Client: The target is the helix-turn-helix domain from Frankia, and the binder is a nanobody. Residues are numbered sequentially along each chain.
Target sequence: MSDDEMLRTSELSRLIKVPVGTLRQWRHRGFGPLGFRVGGTVVYRRSEVDRWLAEQERAERERAPYCAGRASA
Starting binder sequence: QVQLVESGGGLVQAGGSLRLSCAASGFTDDIIVMRWYRQAPGKEREWVAAIYVGTGSTYYADSVKGRFTISRDNAKNTVYLQMNSLKPEDTAVYYCNVLTISPRFRYSGYWGQGTQVTVSA

Computed backbone of the complex, before any changes:
Amino acid sequence: MSDDEMLRTSELSRLIKVPVGTLRQWRHRGFGPLGFRVGGTVVYRRSEVDRWLAEQERAERERAPYCAGRASA
Amino acid sequence: QVQLVESGGGLVQAGGSLRLSCAASGFTDDIIVMRWYRQAPGKEREWVAAIYVGTGSTYYADSVKGRFTISRDNAKNTVYLQMNSLKPEDTAVYYCNVLTISPRFRYSGYWGQGTQVTVSA
């Protein structure tokens, strides 16, 4: 309830800097934040977007521990 | 080289205020979101606040809503956390975090070293 706003695909695109076409392709393939339909419109919960981004960050860190160019601050 | 430089921590009495800063430099990938986390002794690190660069949208953990404000310098990749009405339970090491996206849509997270905030009764 609290901070759980709903985002349309275009709003998500601006929020995480991924083109709308890419977001639609991700959804078709089962990749990306989980969206759901409300009537004829796909929407995403902000909480799900945040969770998915955190998962991507963790996965990338684990996938590339040997990359010399990846440095944490 | 990527750098996150944190400042602004310190000791303050309950009810007081502090302003944390985190200057981000050397990033070549797009920054999506800049975030603050905190970790109190004996507890897990917890998310505090976030600001999305593309929209300017801000988000807060319930425990800090109405007391903390995250903001960003438009001309620089510097994020601030204005902390008002501080309580002893806000005592923690505060960490800056930056998430980037590459042209191939790979996400990378970067962490600062942390700055101590201590709120005395």
Structures and binding effects alike are computed here, not measured, so every effect on binding is a prediction read from models.

Client: Round one is p.Ile32Val. Ile32 sits in the binder's CDR1 and rests against the target's Ile16. Does the swap weaken or strengthen the binder's grip on the target?

Consultant: It strengthens it, by a large predicted margin, so Val32 joins the current lead. Val32 still rests against Ile16. Elsewhere, the backbone of binder Ile31 now hydrogen-bonds to target Lys17, binder Ile101 reaches Lys17, and Tyr107 hydrogen-bonds to the backbone of Ile16, while Tyr52 loses Leu53. Perhaps the slightly smaller side chain lets the neighbouring loops settle closer.

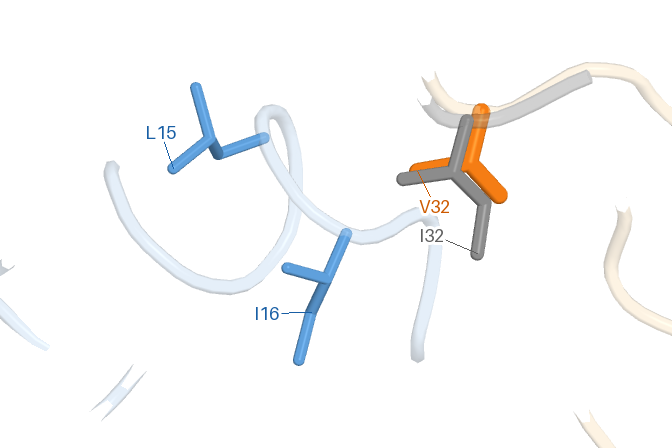
Close-up of p.Ile32Val beside target Leu15 and Ile16, with the old side chain in gray, the new one in orange and the target in blue. Each close-up shows one of several predicted models, with close polar atoms joined by dashes; a bond that most other predictions lack is treated as absent in the text.

Client: Next comes p.Val32Trp + p.Gly54Tyr + p.Tyr107Leu. Val32 touches Ile16. Gly54, in CDR2, only grazes Arg14 and Lys17. Tyr107, in CDR3, lies against Trp52, Leu53 and Gln56 and hydrogen-bonds to the backbone of Ile16. How does this binder compare with the current lead?

Consultant: It is predicted to bind far worse, and the current lead stays. The model gives no dependable placement for the new side chains, so their contacts can't be read. Two swaps add bulk and the third removes an aromatic ring with a hydrogen-bonding group; any of these could hurt, and the round doesn't separate them.

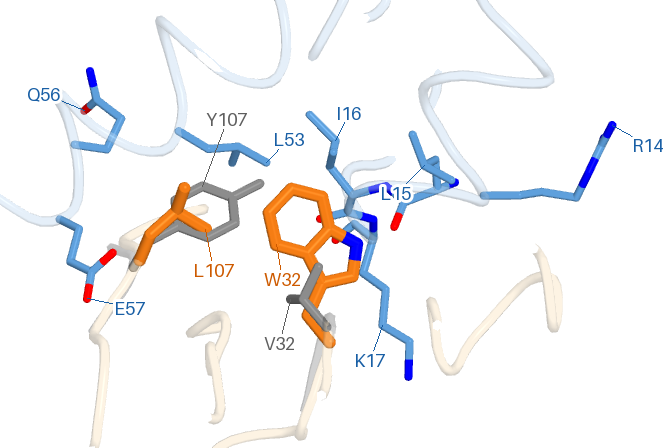
p.Val32Trp and p.Tyr107Leu laid onto the earlier design's pose, near target Arg14, Leu15, Ile16, Lys17, Leu53, Gln56 and Glu57.

Client: Suppose p.Ile101Val is introduced. Ile101, in CDR3, leans on Lys17 of the target. What happens to binding?

Consultant: Probably little change at all, so the swap isn't carried forward. Val101 makes only slight contact with Ile16 and Lys17. Both side chains are greasy and close in size, which may be why the prediction hardly moves.

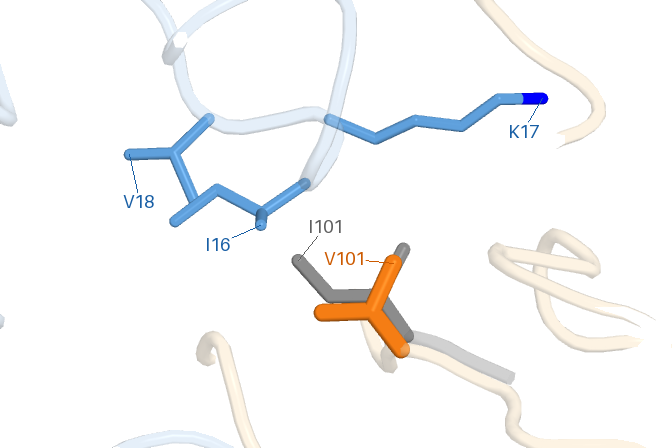
Close-up of p.Ile101Val with target Ile16, Lys17 and Val18.

Client: Now p.Tyr59Asp + p.Leu99Gln + p.Arg106Lys. Tyr59, in CDR2, touches Glu5 and Arg46 and hydrogen-bonds to Glu5. Leu99, in CDR3, touches Leu53 and Glu57. Arg106, also in CDR3, forms a salt bridge with Glu60 but sits near the like-charged Arg63. Is the grip weaker or stronger?

Consultant: Weaker, by a large predicted margin; the current lead is unchanged. No trustworthy position emerges for the three new side chains. Asp59 would bring a negative charge towards Glu5, which may contribute, but the loss can't be pinned on one swap.

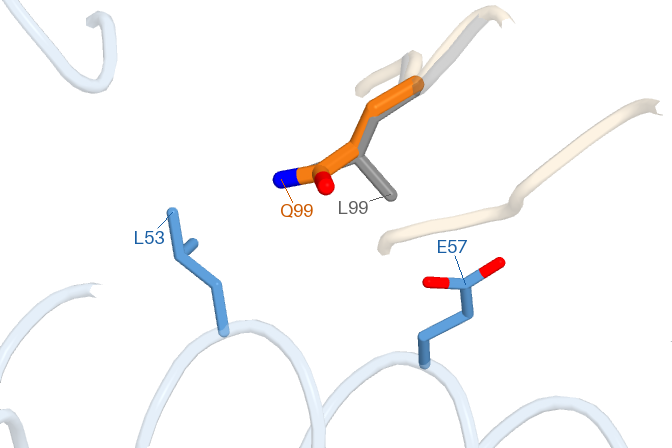
p.Leu99Gln laid onto the earlier design's pose, with target Leu53 and Glu57.

Client: Then p.Phe105Tyr by itself. Phe105, in CDR3, nestles among the target's Val18, Pro19, Thr22 and Trp26. How does the result compare with the current lead?

Consultant: It is predicted to bind comparably, and Phe105 stays for now. Tyr105 keeps all four contacts. The aromatic ring is retained, which probably matters more here than the added hydroxyl.

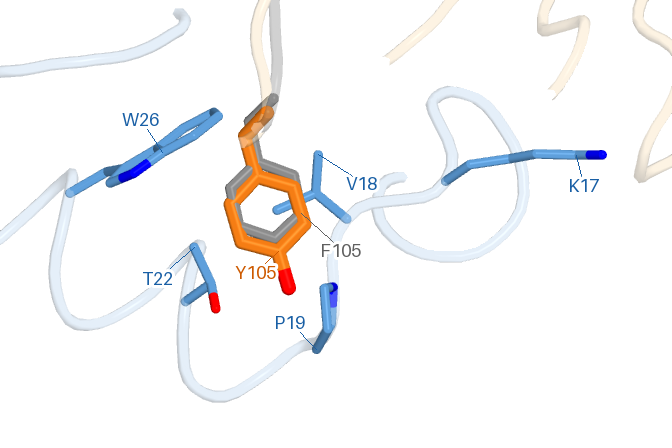
Close-up of p.Phe105Tyr with target Lys17, Val18, Pro19, Thr22 and Trp26.

Client: Suppose p.Asp30Gln is introduced. Asp30, in CDR1, has only a glancing contact with Lys17. What happens to binding?

Consultant: It probably weakens, so Asp30 stays. Gln30 actually gains a hydrogen bond and closer contact with Lys17, but the hydrogen bond from the Ile31 backbone to that lysine disappears. Giving up a negative charge near a positive lysine may also cost something.

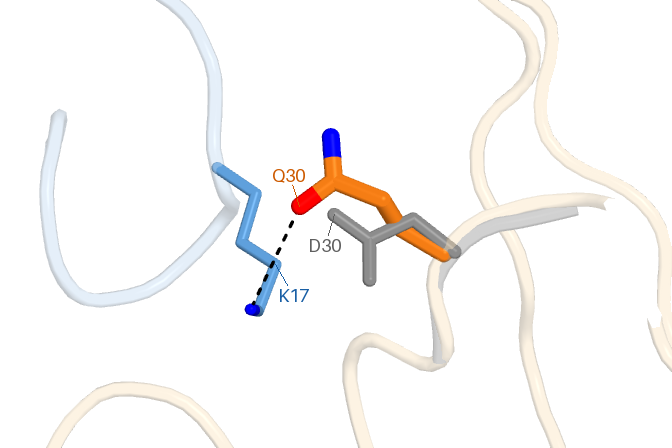
Close-up of p.Asp30Gln with target Lys17.

Client: What about p.Ser57Asp? Ser57 is in CDR2 and lightly brushes Leu15. Does the swap weaken or strengthen the grip?

Consultant: It weakens it, and the predicted loss is large; Ser57 is kept. The modelled interface is too uncertain to say where Asp57 goes. A likely reason is that a charged side chain is a poor neighbour for greasy Leu15.

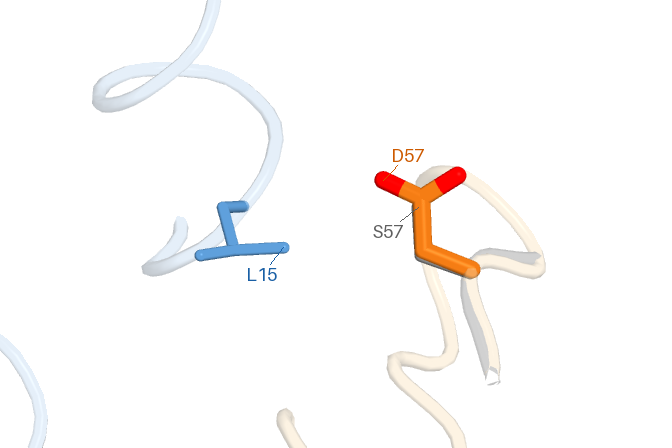
p.Ser57Asp laid onto the earlier design's pose, with target Leu15.

Client: The next round is p.Phe105Tyr + p.Ser108Thr + p.Gly109Ser, all in CDR3. Phe105 touches Val18, Pro19, Thr22 and Trp26. Ser108 touches and hydrogen-bonds to Arg70. Gly109 lightly meets Glu57, Gly69 and Arg70. How does this compare with the current lead?

Consultant: It is predicted to bind better, and all three swaps enter the current lead. Tyr105 holds the same four contacts, Thr108 gives up Arg70 for a slight touch on Glu60, and Ser109 settles against Glu57. Since p.Phe105Tyr alone changes little, the gain probably depends on position 108 or 109, but these two aren't separated.

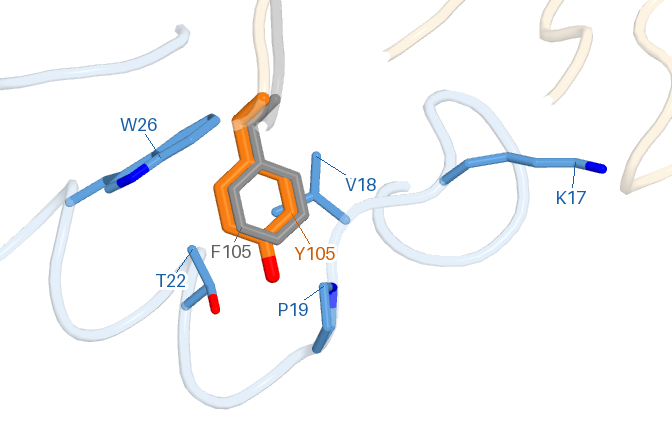
Close-up of p.Phe105Tyr, from the triple swap, with target Lys17, Val18, Pro19, Thr22 and Trp26.

Client: Suppose p.Val32Phe + p.Tyr105Trp + p.Ser109Gly are introduced together. Val32 touches Ile16, Tyr105 has its four contacts with Val18, Pro19, Thr22 and Trp26, and Ser109 touches Glu57. What happens to binding?

Consultant: It would probably weaken greatly, and none of the three is kept. The new contacts can't be read with any assurance. Larger aromatic groups at 32 and 105 may crowd the interface, though the round can't say which swap matters.

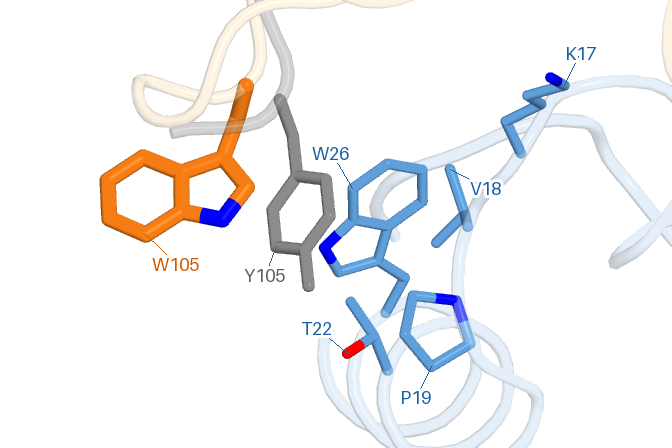
p.Tyr105Trp laid onto the earlier design's pose, with target Lys17, Val18, Pro19, Thr22 and Trp26.

Client: Now p.Arg35Thr + p.Val53Thr + p.Thr108Tyr. Arg35, in CDR1, forms a salt bridge with Glu57. Val53, in CDR2, just reaches Lys17, and Thr108, in CDR3, just reaches Glu60. Is the grip weaker or stronger?

Consultant: Much weaker, by prediction, and the current lead stands. The model leaves the new side chains without a reliable location. Thr35 has no charge to offer Glu57, a plausible cause, but the other two swaps can't be cleared.

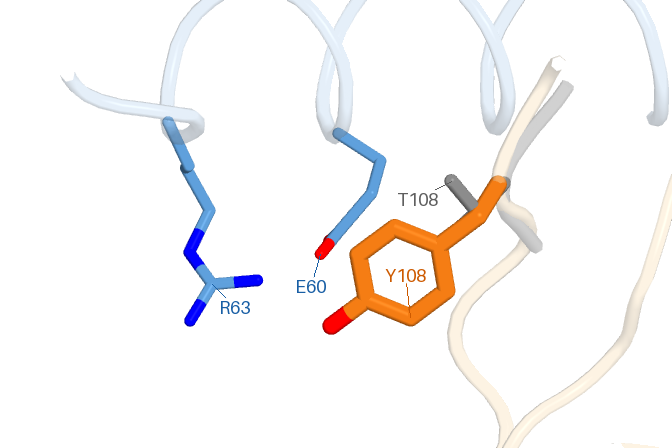
p.Thr108Tyr laid onto the earlier design's pose, with target Glu60 and Arg63.

Client: Take p.Arg35Asn alone, then. Arg35 still pairs with Glu57. How does this binder compare with the current lead?

Consultant: It is predicted to bind far worse, so Arg35 remains. How Asn35 meets the target is unclear in the model. Asparagine is polar but neutral, so it can't replace the salt bridge to Glu57, and that probably explains much of the loss.

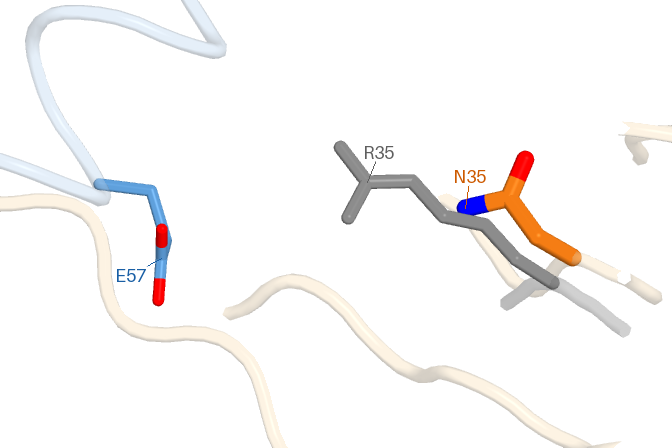
Close-up of p.Arg35Asn with target Glu57.

Client: Suppose p.Asp30Tyr + p.Tyr59Thr + p.Ser109Phe are introduced. In the current lead, Asp30 touches Lys17 and forms a salt bridge with it. Tyr59 touches and hydrogen-bonds to both Glu5 and Arg46. Ser109 touches Glu57. What happens to binding?

Consultant: A large weakening is likely, and all three original residues stay. No firm contacts can be assigned to the replacements. Tyr30 loses the charge that pairs with Lys17, which may play a part, but the swaps are tested only as a group.

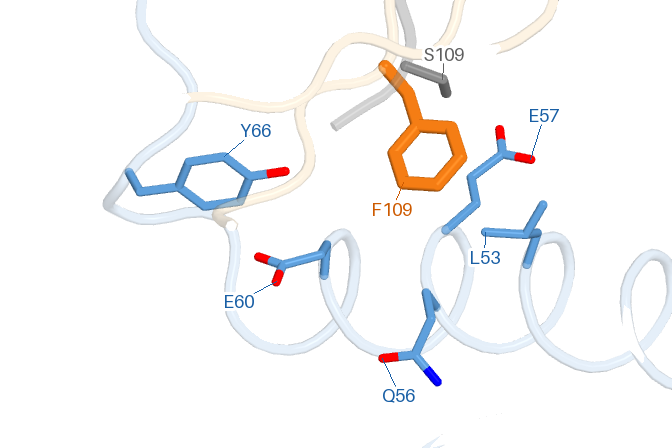
Close-up of p.Ser109Phe with target Leu53, Gln56, Glu57, Glu60 and Tyr66.

Client: Next is p.Thr55Ile. Thr55, in CDR2, lies against Arg14 and Leu15. Does the swap weaken or strengthen the grip?

Consultant: It weakens it, according to the prediction, so Thr55 is kept. Ile55 touches the same two residues, so the contacts don't explain the loss. Swapping a polar side chain for a greasy one beside charged Arg14 may be part of it.

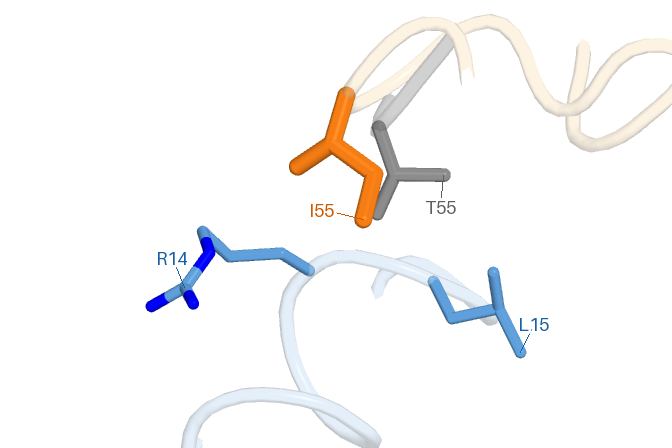
Close-up of p.Thr55Ile with target Arg14 and Leu15.

Client: And p.Tyr105Leu? Tyr105 touches Val18, Pro19, Thr22 and Trp26. How does the result compare with the current lead?

Consultant: It is predicted to bind comparably, and Tyr105 stays. Leu105 keeps only Trp26, and the salt bridge between binder Asp30 and Lys17 also drops out. The contacts suggest a loss that the prediction doesn't show; perhaps a greasy side chain against Trp26 is enough.

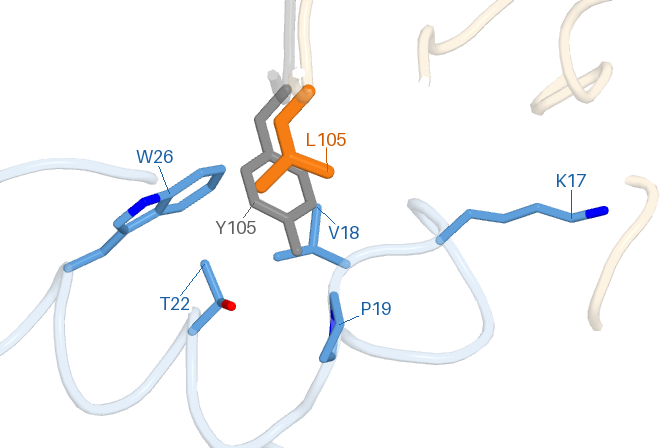
Close-up of p.Tyr105Leu with target Lys17, Val18, Pro19, Thr22 and Trp26.

Client: Suppose p.Val33Ala is introduced. Val33 is in CDR1 and has no steady contact with the target. What happens to binding?

Consultant: It likely improves, and Ala33 enters the current lead. Ala33 has no steady target contact either, so the contacts don't explain the gain. An indirect effect of the smaller side chain on the loop is possible, but nothing here shows it.

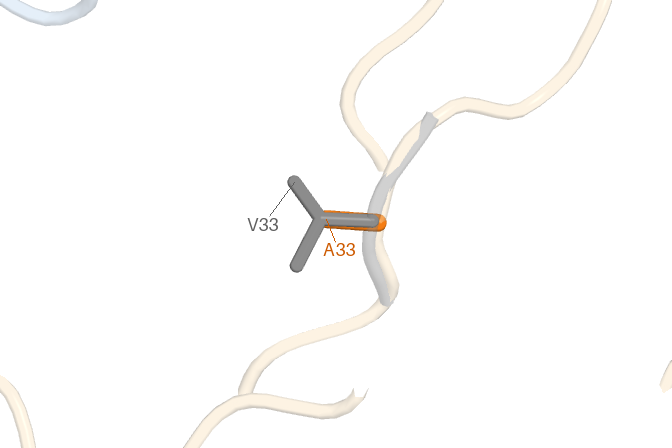
Close-up of p.Val33Ala, where no target residue is near enough to be drawn.

Client: Then p.Tyr110Met. Tyr110, near the end of CDR3, rests on Ala68. Is the grip weaker or stronger?

Consultant: Neither; the predicted grip is essentially unchanged, and Tyr110 stays. Met110 has no steady target contact, so the touch on Ala68 probably contributes little.

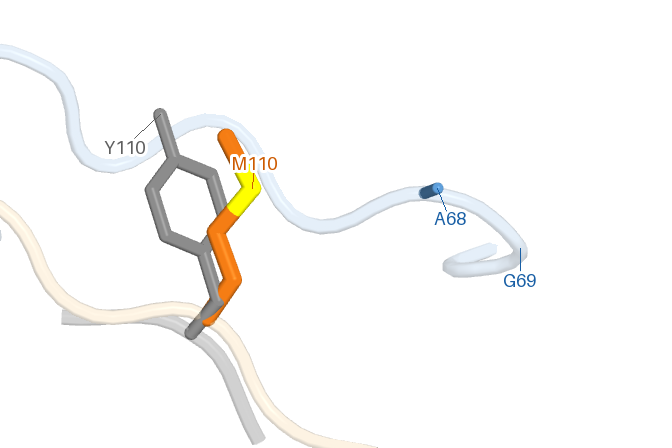
Close-up of p.Tyr110Met with target Ala68 and Gly69.

Client: Now p.Leu99Thr alone. Leu99 touches Leu53 and Glu57. How does this binder compare with the current lead?

Consultant: It is predicted to bind far worse, and Leu99 is kept. Thr99 touches and hydrogen-bonds to Glu57 but loses Leu53. Binder Tyr52 picks up Leu53 and a hydrogen bond to Asp50, while Ser109 loses its hydrogen bond to Glu57. The likely cost is the greasy contact between Leu99 and Leu53, which the new polar contacts don't seem to repay.

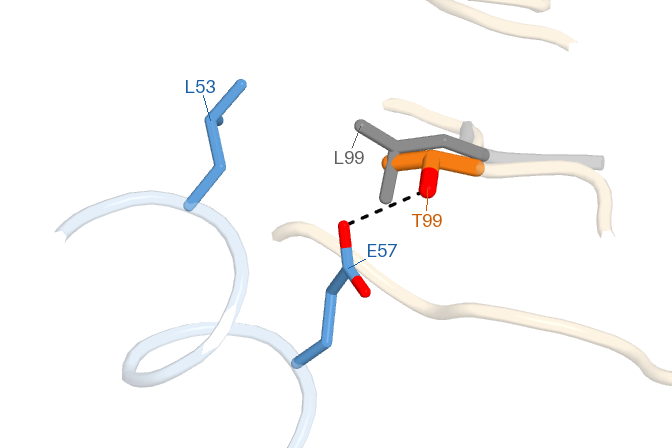
Close-up of p.Leu99Thr with target Leu53 and Glu57.

Client: Suppose p.Arg35Gly is introduced, with Arg35 again in its salt bridge to Glu57. What happens to binding?

Consultant: It would probably weaken by a large margin, so Arg35 stays. The model offers no settled view of the altered interface. Glycine has no side chain to reach Glu57, let alone a charge, which fits the loss predicted for asparagine.

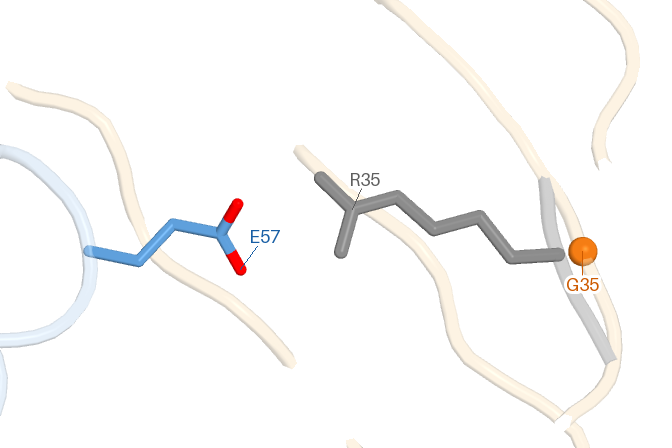
p.Arg35Gly laid onto the earlier design's pose, with target Glu57.

Client: And p.Val32Tyr? Val32 now touches both Ile16 and Lys17. Does the swap weaken or strengthen the grip?

Consultant: It weakens it, with a large predicted loss, and Val32 is kept. Where Tyr32 ends up is too uncertain to describe. Tyrosine is much bulkier than valine and probably doesn't fit this spot.

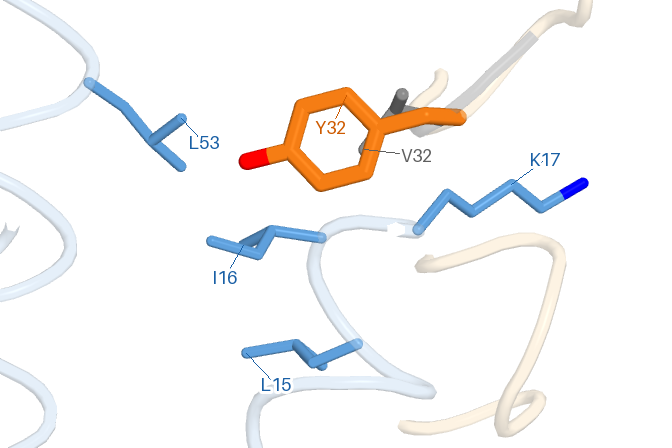
p.Val32Tyr laid onto the earlier design's pose, with target Leu15, Ile16, Lys17 and Leu53.

Client: Which design is best overall?

Consultant: The one carrying p.Ile32Val + p.Val33Ala + p.Phe105Tyr + p.Ser108Thr + p.Gly109Ser. It is predicted to bind far better than the starting binder.
Final binder sequence: QVQLVESGGGLVQAGGSLRLSCAASGFTDDIVAMRWYRQAPGKEREWVAAIYVGTGSTYYADSVKGRFTISRDNAKNTVYLQMNSLKPEDTAVYYCNVLTISPRYRYTSYWGQGTQVTVSA

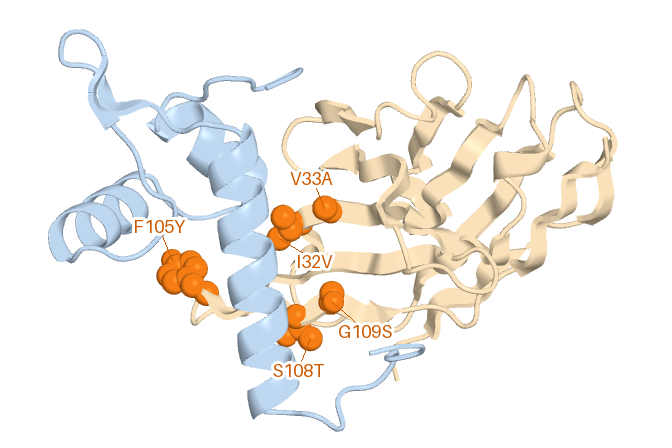
The whole final complex, with the target in pale blue, the binder in pale orange and the side chains that differ from the start as orange spheres.

Client: What does this target want from a binder?

Consultant: The predictions favor a positive charge at 35 to pair with Glu57: arginine holds that place, and neutral asparagine or glycine alone brings a large predicted loss. At 32 they favor a compact greasy side chain against Ile16. Valine beats isoleucine, and tyrosine fares badly. At 99 they favor leucine, which reaches Leu53; threonine's polar contacts don't make up for losing it.

Around Lys17, keeping the negative charge of Asp30 looks better than neutral glutamine. In CDR2, Thr55 is preferred to isoleucine, and Ser57 strongly to aspartate, so avoid adding a charge beside Leu15. Alanine at 33 helps for reasons the contacts don't reveal.

Some positions are forgiving. Position 105, facing Trp26, accepts phenylalanine, tyrosine or leucine; tryptophan is tried only in a losing group. Valine at 101 and methionine at 110 also change little.

Other lessons stay tentative. Thr108 and Ser109 arrive together in an improved design, so their shares are unknown. Tyr59, Arg106 and Tyr107 make plausible contacts with Glu5, Glu60 and the Trp52 to Gln56 stretch, but they are replaced only in groups that lose. Keeping them is the cautious choice, and testing each alone would show how much it matters.